Q: The target is a WG repeat-containing protein from Chryseobacterium, possibly just one domain of it: MKKLILFSIFAFFTSQMSAQYKKIYSYGDYKENWALVKTDSGNYGFIDQNKKQIVSPIYSKIEKFGKIHPDFAVVKSVTGLYGLIDKSGNLVTPAEYDKIEVFGNIHPNLAFVKSIAGLYGFIDNKGKEIARPLYLKIGKFDEITKDLALVENYTHGFGMIDTNGKEVLPTTYTLNEIKAKYQ

The starting design is a 71-residue minibinder: DEEEEEEEQEKKNLIMMLILIFKFLLRVFKVIIELKDSDDDDDSEEKKQLLYVLNRLIEDFIILIKKFKSQ

Co-folded model of the target and the binder:
């Protein structure tokens, strides 16, 4: 009885520790002490140097850190959508966007995101969604006036949004009306 | 001619909304198919992420419909 129970516990423990990985890549390719792992289903994750799981192997692709931001790696879900993990392995941006752009293009601390409906929003440098992706187009900040960006809704109304995602002007104006307000 | 131009714009807005609805439905079907295929125990985190995406799509759709109706 005790011998059989101990064997069963050991077998269960070794099964959990061995995890069902088809391949374990070299440590350090993505981050010190992390190894990329691949399941039989072709999904990627990470383990640490003790072979403990850091990132669940559920992503069809994981890009290296630093491509869009020094602190983030882009992950791709099985539905083809993108999210972000940080250097602790936390999913700081859920995998819900058709595209996540490079940080710093529209504003030093923001990146455009594109929804599956083809609409734009933005996230901050912590991976938090600041502007829900509902705009047909978002202009660069500081182009018309300081700290605001032009936004266009799907019915071609124009407004102005701040870096906190607040519509300072709702998308009910023409472009000429916006320009007249800010000269 | 002001009335005619406004009528044409309303027609374009309706067409754009219909196109968005169609794109939305196609993506919802894709997510539902992936949810159906993720039936293993190791899929609990994957199912959570897929359900999150589905809820977000529904919320986005509702917001867009409300904005369309308020015009």
């Amino acid at each position: 009885m005790k011998k059989l129970i101990l064997f069963s516990i050991f077998a269960f423990f070794t099964s959990q520790m061995s995890a069902q990985y088809k391949k374990i890549y070299s440590y350090g390719d993505y981050k010190e002490n992390w190894a990329l792992v691949k399941t039989d289903s072709g999904n990627y994750g990470f383990i640490d140097q003790n072979k403990k799981q850091i990132v669940s192997p559920i992503y069809s692709k994981i890009e290296k850190f630093g491509k869009i931001h020094p602190d983030f790696a882009v992950v791709k879900s099985v539905t083809g959508l993108y999210g972000l993990i940080d250097k602790s392995g936390n999913l700081v941006t859920p995998a819900e966007y058709d595209k996540i752009e490079v940080f710093g293009n529209i504003h030093p601390n923001l990146a455009f995101v594109k929804s599956i409906a083809g609409l734009y929003g933005f996230i901050d440098n912590k991976g938090k969604e600041i502007a829900r992706p509902l705009y047909l187009k978002i202009g660069k900040f500081d182009e018309i006036t300081k700290d605001l960006a032009l936004v266009e809704n799907y019915t071609h109304g124009f407004g102005m949004i701040d870096t906190n995602g607040k519509e300072v002007l709702p998308t009910t104006y023409t472009l000429n009306e916006i320009k007249a307000k800010y000269q | 001619d002001e009335e005619e131009e406004e009528e044409e714009q309303e027609k374009k807005n309706l067409i754009m909304m219909l196109i968005l609805i169609f794109k939305f439905l196609l993506r919802v079907f894709k997510v539902i198919i992936e949810l159906k295929d993720s039936d293993d125990d190791d899929d609990s985190e994957e199912k959570k992420q897929l359900l999150y995406v589905l809820n977000r799509l529904i919320e986005d759709f509702i917001i867009l419909i409300k904005k369309f109706k308020s015009q």

How does it sit?

A: Two helices lie against the target. On helix 1, binder Asn13 and Met17 touch target Thr155 and Tyr154, while Arg27, Lys30 and Glu34 reach target Ile116, Thr79 and Val78. Helix 2 runs from target Ile58 to Tyr154, forming salt bridges with target Glu96, Glu129 and Arg132. All structures and outcomes here are computed, so each verdict reflects a predicted interface rather than an experiment.

Q: How does Gln49Glu + Leu57Lys + Asp60Leu + Phe68Tyr fare? Gln49 grazes target Ile58, Tyr59, Leu91 and Ala95, and Leu57 rests on target Ile116. Asp60 pairs with target Arg132 and touches Leu134, while Phe68 brushes target Tyr154.

A: It scores far below the starting design and has no reliable pose. Removing a salt-bridging acid and placing charges near hydrophobic surface could both hurt, but the effects cannot be separated.

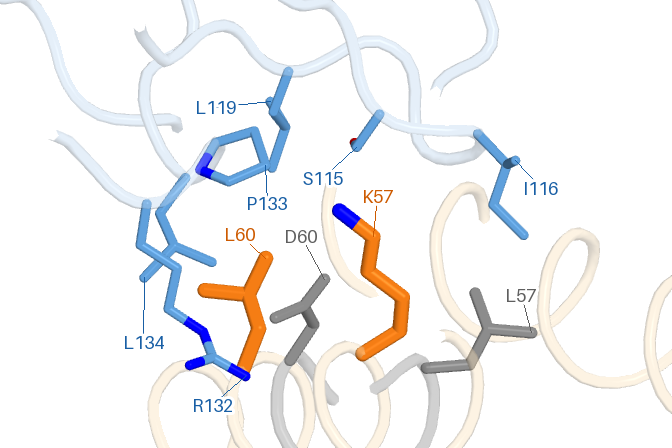
Asp60Leu and Leu57Lys, overlaid on the earlier pose near target Ile116, Arg132 and Leu134, with old side chains gray, new ones orange and target residues blue. Throughout, dashed lines are the polar contacts of just the one model drawn; the text counts only contacts that most of the models share.

Q: What about Arg56Pro? Arg56, in helix 2, forms salt bridges with target Glu96 and Glu129, though it lies near the like-charged Arg132.

A: This mutant lands far below the start, with no dependable placement. Proline removes the charge and tends to disrupt helices, and either could be responsible.

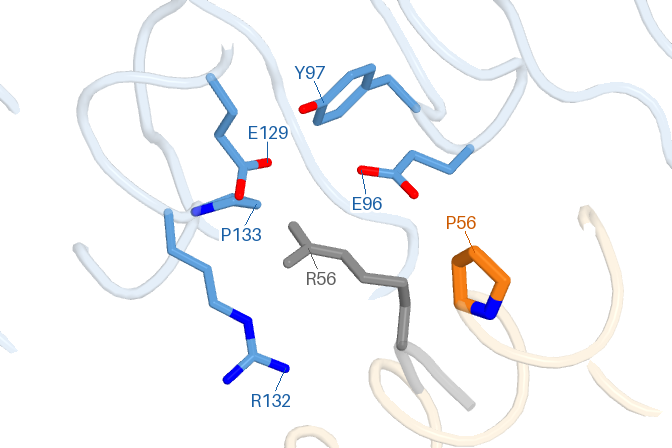
Arg56Pro beside target Glu96, Glu129 and Arg132.

Q: And Phe68Tyr alone, where the ring only skims target Tyr154?

A: It scores about level with the start, which remains the running best. Tyrosine makes the same glancing contact, suggesting that the other substitutions caused the drop in the earlier combination.

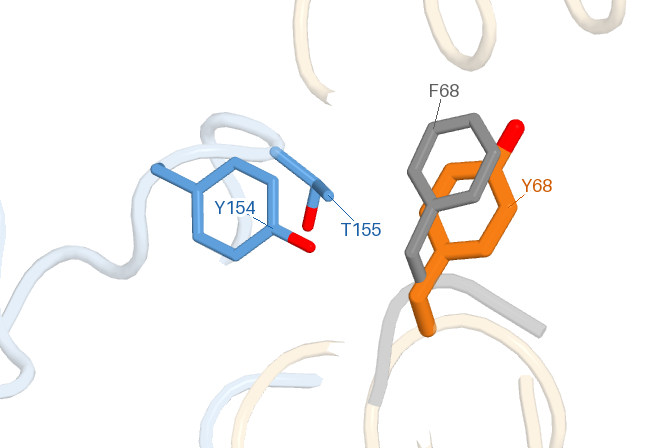
Phe68Tyr near target Tyr154 and Thr155.

Q: What does Glu34Met do? Glu34, on helix 1, lies against target Val78.

A: It scores far above the start and becomes the running best. The pose shifts, Met34 packs against target Ile58 as well as Val78, and binder Lys30 gains a hydrogen bond to the Val78 backbone. A flexible nonpolar side chain probably suits this hydrophobic patch better than a carboxylate.

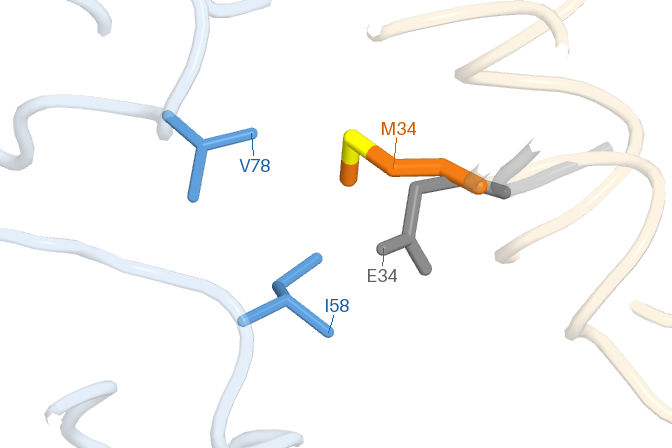
Glu34Met by target Ile58 and Val78, with the old binder overlaid on the new pose.

Q: With Met34 in place, what of Leu20Met? Leu20, on helix 1, has no persistent target contact.

A: The mutant scores above the running best and replaces it. Met20 has no persistent contact in this pose either, so the contacts leave the gain unexplained.

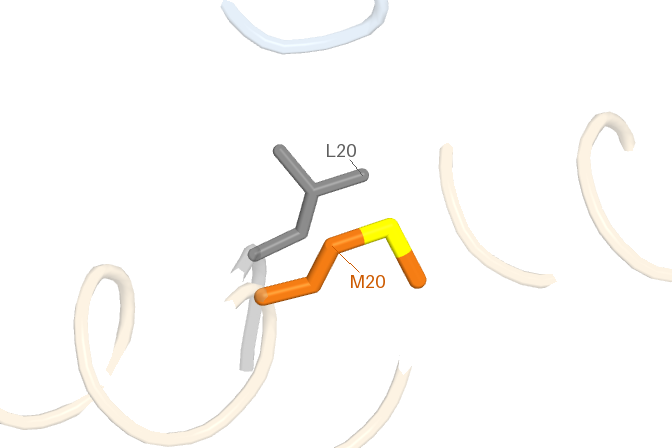
Leu20Met, with no target residue near enough to draw.

Q: How about Leu18Ile + Phe24Val + Ile63Leu + Lys67Ile? Leu18 and Phe24 make no steady target contact, and Ile63 touches target Ala117. Lys67 hydrogen-bonds to the Ala117 backbone and lies against target Leu119 and Tyr154.

A: Together they score above the running best, and all are carried forward. In a shifted pose, Val24 meets target Ile116 and Ala117, Leu63 meets Arg132 and Leu134, and Ile67 rests on Tyr154. Ile18 still has no steady contact. Binder Gln9 gains a hydrogen bond to target His156, while Arg27 loses a salt bridge to target Asp98. Closer nonpolar packing may explain the gain, but no single substitution can take the credit.

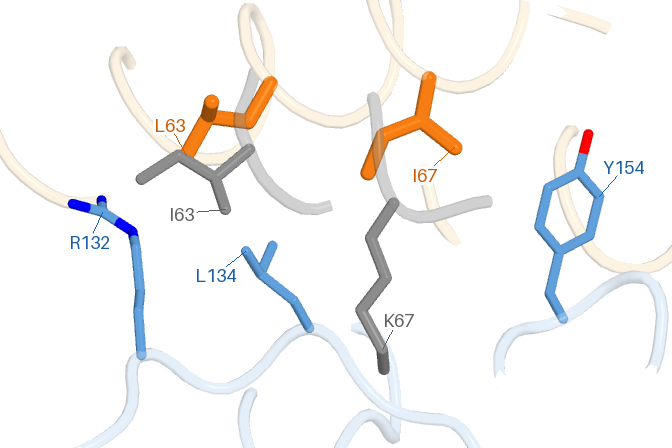
Lys67Ile and Ile63Leu near target Arg132, Leu134 and Tyr154, with the old binder overlaid on the new pose.

Q: What happens with Met20Ile? In the current pose, Met20 sits against target Ala117, Leu119 and Tyr154.

A: It scores below the running best. Ile20 keeps Leu119 and Tyr154 but loses Ala117, and nearby contacts on helix 1 rearrange. A shorter, branched side chain may fit this surface less well.

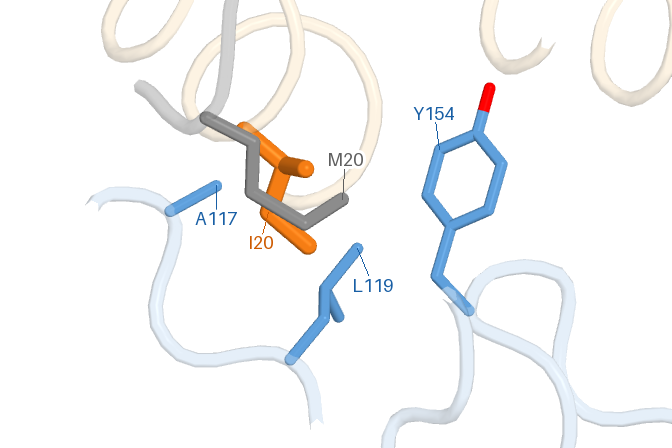
Met20Ile among target Ala117, Leu119 and Tyr154.

Q: And Met20Asn + Arg27Ala + Tyr52Phe + Glu59Pro? Met20 covers that same patch, and Arg27 hydrogen-bonds to the target Thr79 backbone while lying on Leu81 and Ile116. Tyr52 touches target Pro94 and hydrogen-bonds to Glu96, and Glu59 pairs with target Arg132.

A: The combination falls far below the running best. Asn20, Ala27 and Pro59 only graze the target, and Phe52 touches Pro94 and Glu96 without the hydrogen bond. Lost packing, lost polar bonds and a proline within a helix could all contribute.

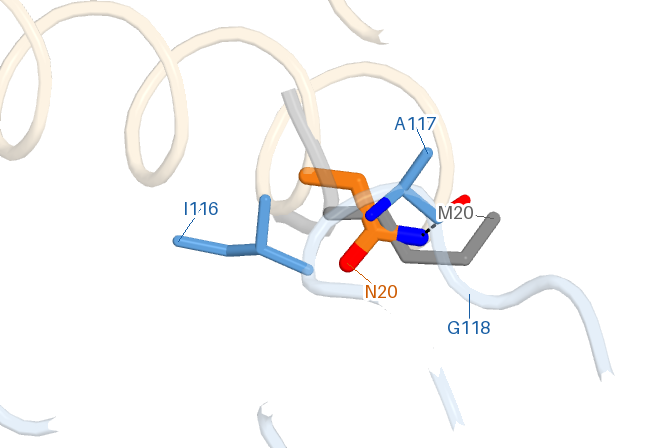
Met20Asn near target Ile116, Ala117 and Gly118, with the old binder overlaid on the new pose.

Q: What about Glu59Arg, at the helix 2 residue that forms a salt bridge with target Arg132?

A: Its score is far below that of the running best. Arg59 puts a positive charge beside Arg132, and binder Arg56 loses a backbone hydrogen bond to that residue. Exchanging attraction for repulsion is the likely cause.

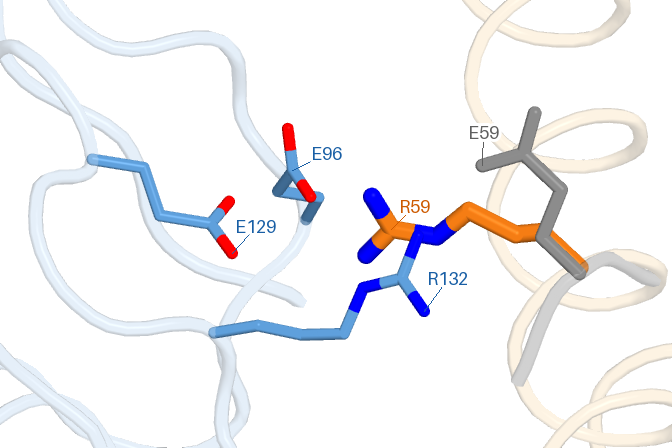
Glu59Arg near target Glu96, Glu129 and Arg132.

Q: How does Gln49Arg fare? Gln49, on helix 2, now hydrogen-bonds to target Tyr59 and rests on Leu91.

A: This one also scores far below the running best. Arg49 loses the bond and merely brushes target Ile58 and Leu91, while distant binder residues Gln9 and Asn13 lose contacts too. The site seems to suit a neutral amide better than a long, charged side chain.

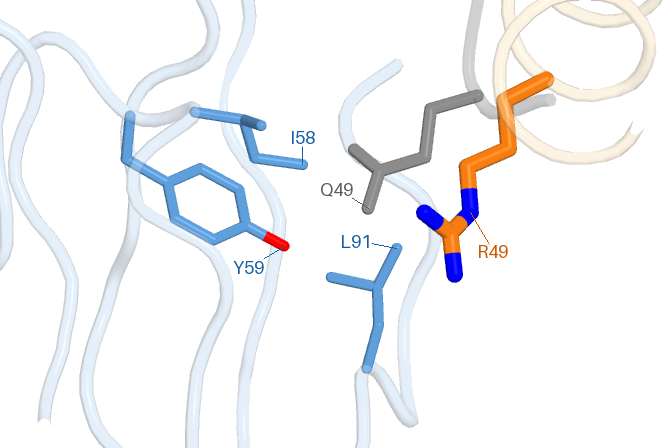
Gln49Arg beside target Ile58, Tyr59 and Leu91.

Q: What of Met17Ala + Met20Phe + Phe61Ile + Lys66Glu? Met17 touches target Tyr154, Met20 spans Ala117, Leu119 and Tyr154, and the other two have no lasting target contact.

A: The mutant scores about even with the running best and is not adopted. Ala17 and Phe20 retain those partners, while Ile61 and Glu66 still have none. Phenylalanine appears acceptable at position 20, at least in this company. The bond from binder Gln9 to target His156 disappears, so it seems dispensable.

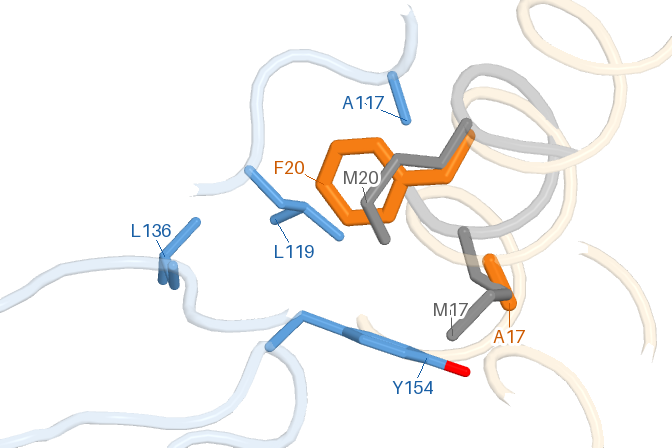
Met20Phe and Met17Ala near target Ala117, Leu119 and Tyr154.

Q: And Asn13Ser + Arg27Val + Met34Glu + Asp37Lys? Asn13 touches target Tyr154 and Thr155, Arg27 spans Thr79, Leu81 and Ile116, and Met34 lies on Val78 and Thr79. Asp37 has no regular partner.

A: They score far below the running best. Ser13 and Lys37 make no steady contact, Val27 loses the bond to Thr79, and Glu34 keeps only Val78. Undoing the earlier gain at position 34 probably hurts, though it need not be the only cause.

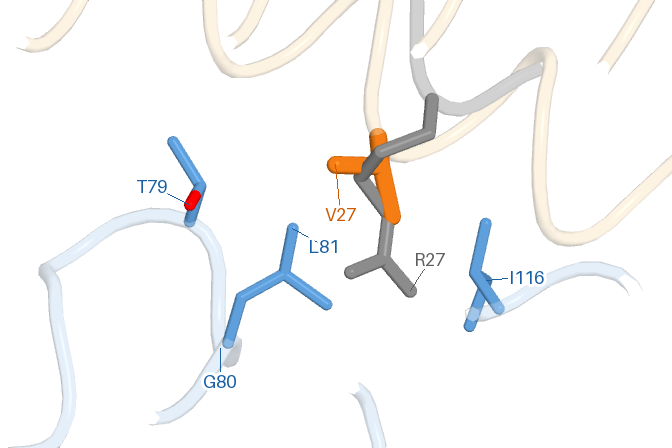
Arg27Val near target Thr79, Leu81 and Ile116.

Q: What does Gln71Glu do? This last residue of the binder lies against target Tyr154 and Thr155.

A: The score is essentially unchanged, and the running best stays. Glu71 keeps both contacts, so the chain end apparently tolerates an acid.

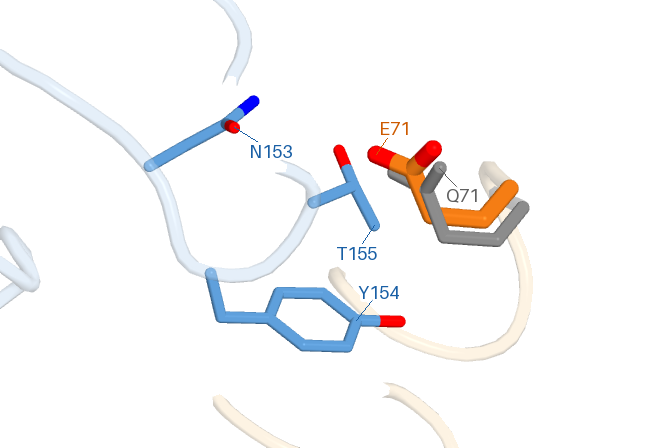
Gln71Glu beside target Asn153, Tyr154 and Thr155.

Q: How about Asn13Tyr + Met20Tyr + Lys23Leu + Glu59Gln? Asn13 and Met20 both touch target Tyr154, along with Thr155 for the former and Ala117 and Leu119 for the latter. Lys23 rests on target Ile116, and Glu59 pairs with Arg132.

A: This set comes in far below the running best. Tyr13 keeps only Tyr154, Tyr20 moves to Ile116 and Ala117, and Leu23 has no steady contact. Gln59 offers Arg132 a hydrogen bond in place of the salt bridge. Displaced packing and the lost charge pair are both plausible causes.

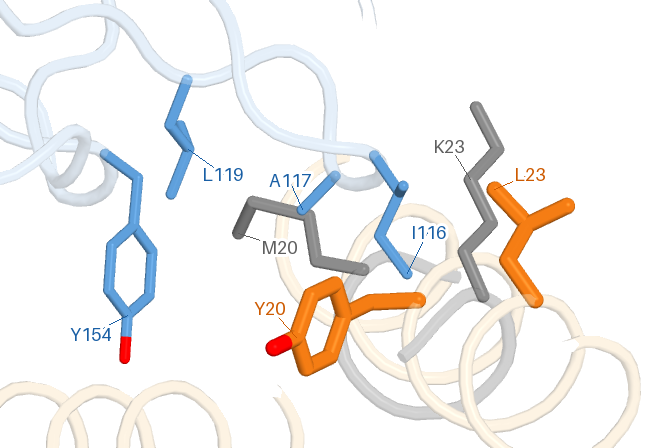
Met20Tyr and Lys23Leu near target Ile116, Ala117, Leu119 and Tyr154.

Q: And Asn13Gln + Leu57Gly + Asp60Ser + Phe68Ile? Asn13 lies on target Tyr154 and Thr155, and Asp60 forms a salt bridge with Arg132. Leu57 and Phe68 just skim target Ile116 and Tyr154, respectively.

A: Again the mutant scores far below the running best. Gln13 only grazes Tyr154, Ser60 only grazes Arg132, and Gly57 and Ile68 lose contact. The missing salt bridge may matter, as may glycine's tendency to loosen helices, but neither is isolated.

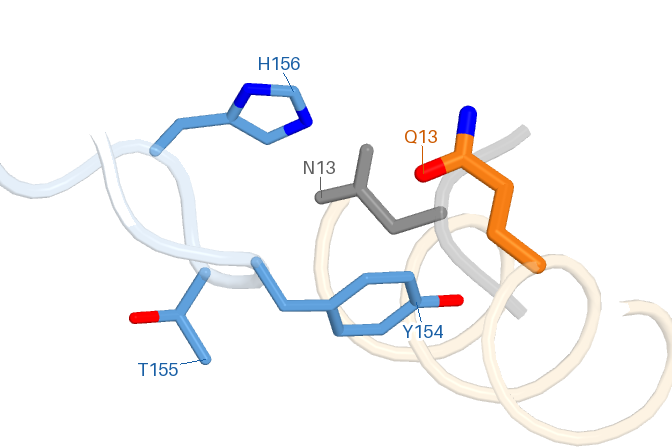
Asn13Gln near target Tyr154, Thr155 and His156.

Q: What happens with Arg27Phe? Arg27, on helix 1, bonds to the target Thr79 backbone and packs against Leu81 and Ile116.

A: It scores on a par with the running best, which is retained. Phe27 packs against all three without a hydrogen bond, suggesting that a broad ring can stand in for both the charge and the bond.

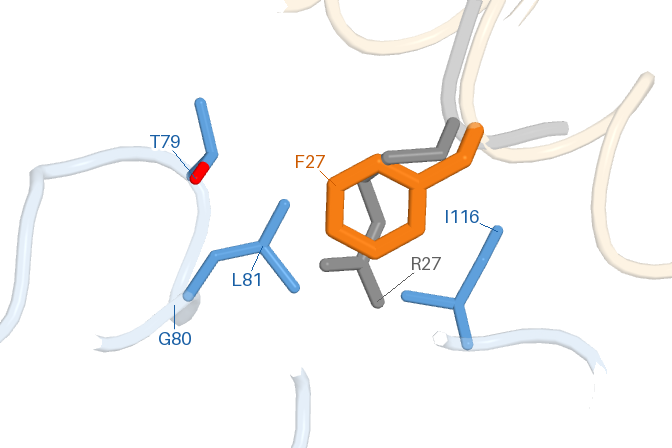
Arg27Phe against target Thr79, Leu81 and Ile116.

Q: And Arg27Val alone, at that same site?

A: Valine scores far below the running best. It scarcely reaches target Thr79 and Leu81, the pose shifts, and binder Gln9 and Asn13 lose contacts. It is probably too short to cover the patch, and may have contributed to the drop in the earlier combination containing it.

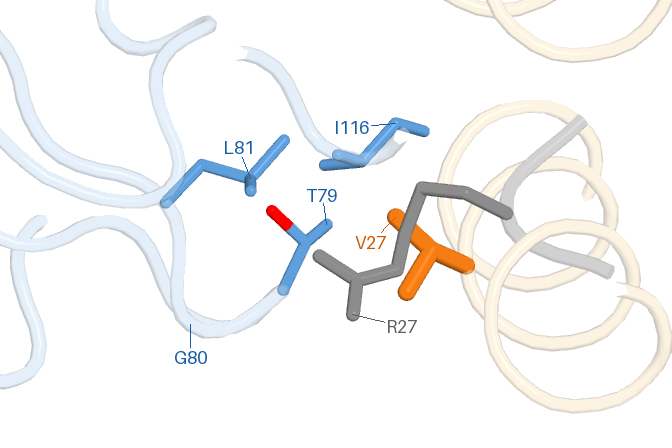
Arg27Val near target Thr79, Leu81 and Ile116.

Q: What about Arg27Tyr, replacing that arginine and its contacts with target Thr79, Leu81 and Ile116?

A: It scores roughly level with the running best, so arginine stays. Tyr27 packs against all three and keeps the bond to the Thr79 backbone. Since phenylalanine does as well without that bond, size and reach seem to matter most.

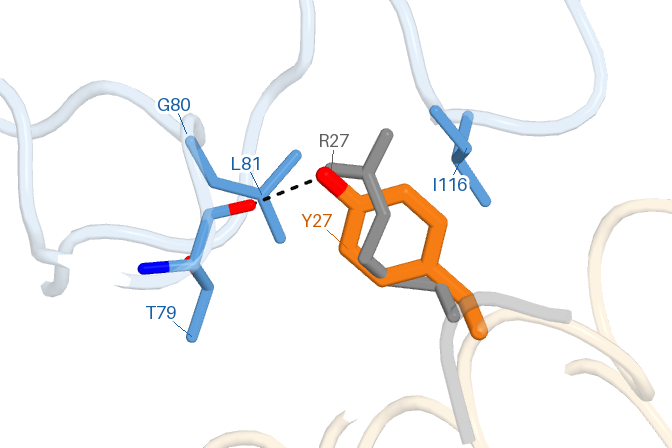
Arg27Tyr against target Thr79, Leu81 and Ile116.

Q: Which design is best overall?

A: The one carrying Leu18Ile + Leu20Met + Phe24Val + Glu34Met + Ile63Leu + Lys67Ile, which scores far above the start and has a confidently predicted interface: DEEEEEEEQEKKNLIMMIIMIFKVLLRVFKVIIMLKDSDDDDDSEEKKQLLYVLNRLIEDFILLIKIFKSQ

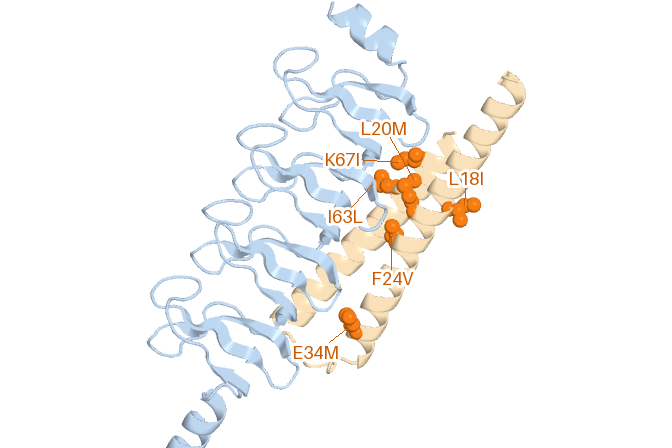
The final complex, with the target pale blue, the binder pale orange and side chains that differ from the start as orange spheres.

Q: What does this target want from a binder?

A: On helix 1, the predictions favor methionine over glutamate at position 34, by target Val78, and a large side chain at 27, whether arginine, phenylalanine or tyrosine, across target Thr79, Leu81 and Ile116. At 20, facing target Ala117, Leu119 and Tyr154, they prefer methionine to leucine or isoleucine, with phenylalanine tolerated in one combination. Nonpolar Val24, Leu63 and Ile67 extend the packing, though they are supported only as a group with Ile18.

On helix 2, they favor matched polar partners: Gln49 for target Tyr59, Arg56 for target Glu96 and Glu129, and an acid at 59 for target Arg132. Asp60 probably helps there too, although it is never changed alone. Positions 68 and 71 accept conservative substitutions. The predictions argue against a short side chain at 27, arginine at 49 or 59, and proline at 56.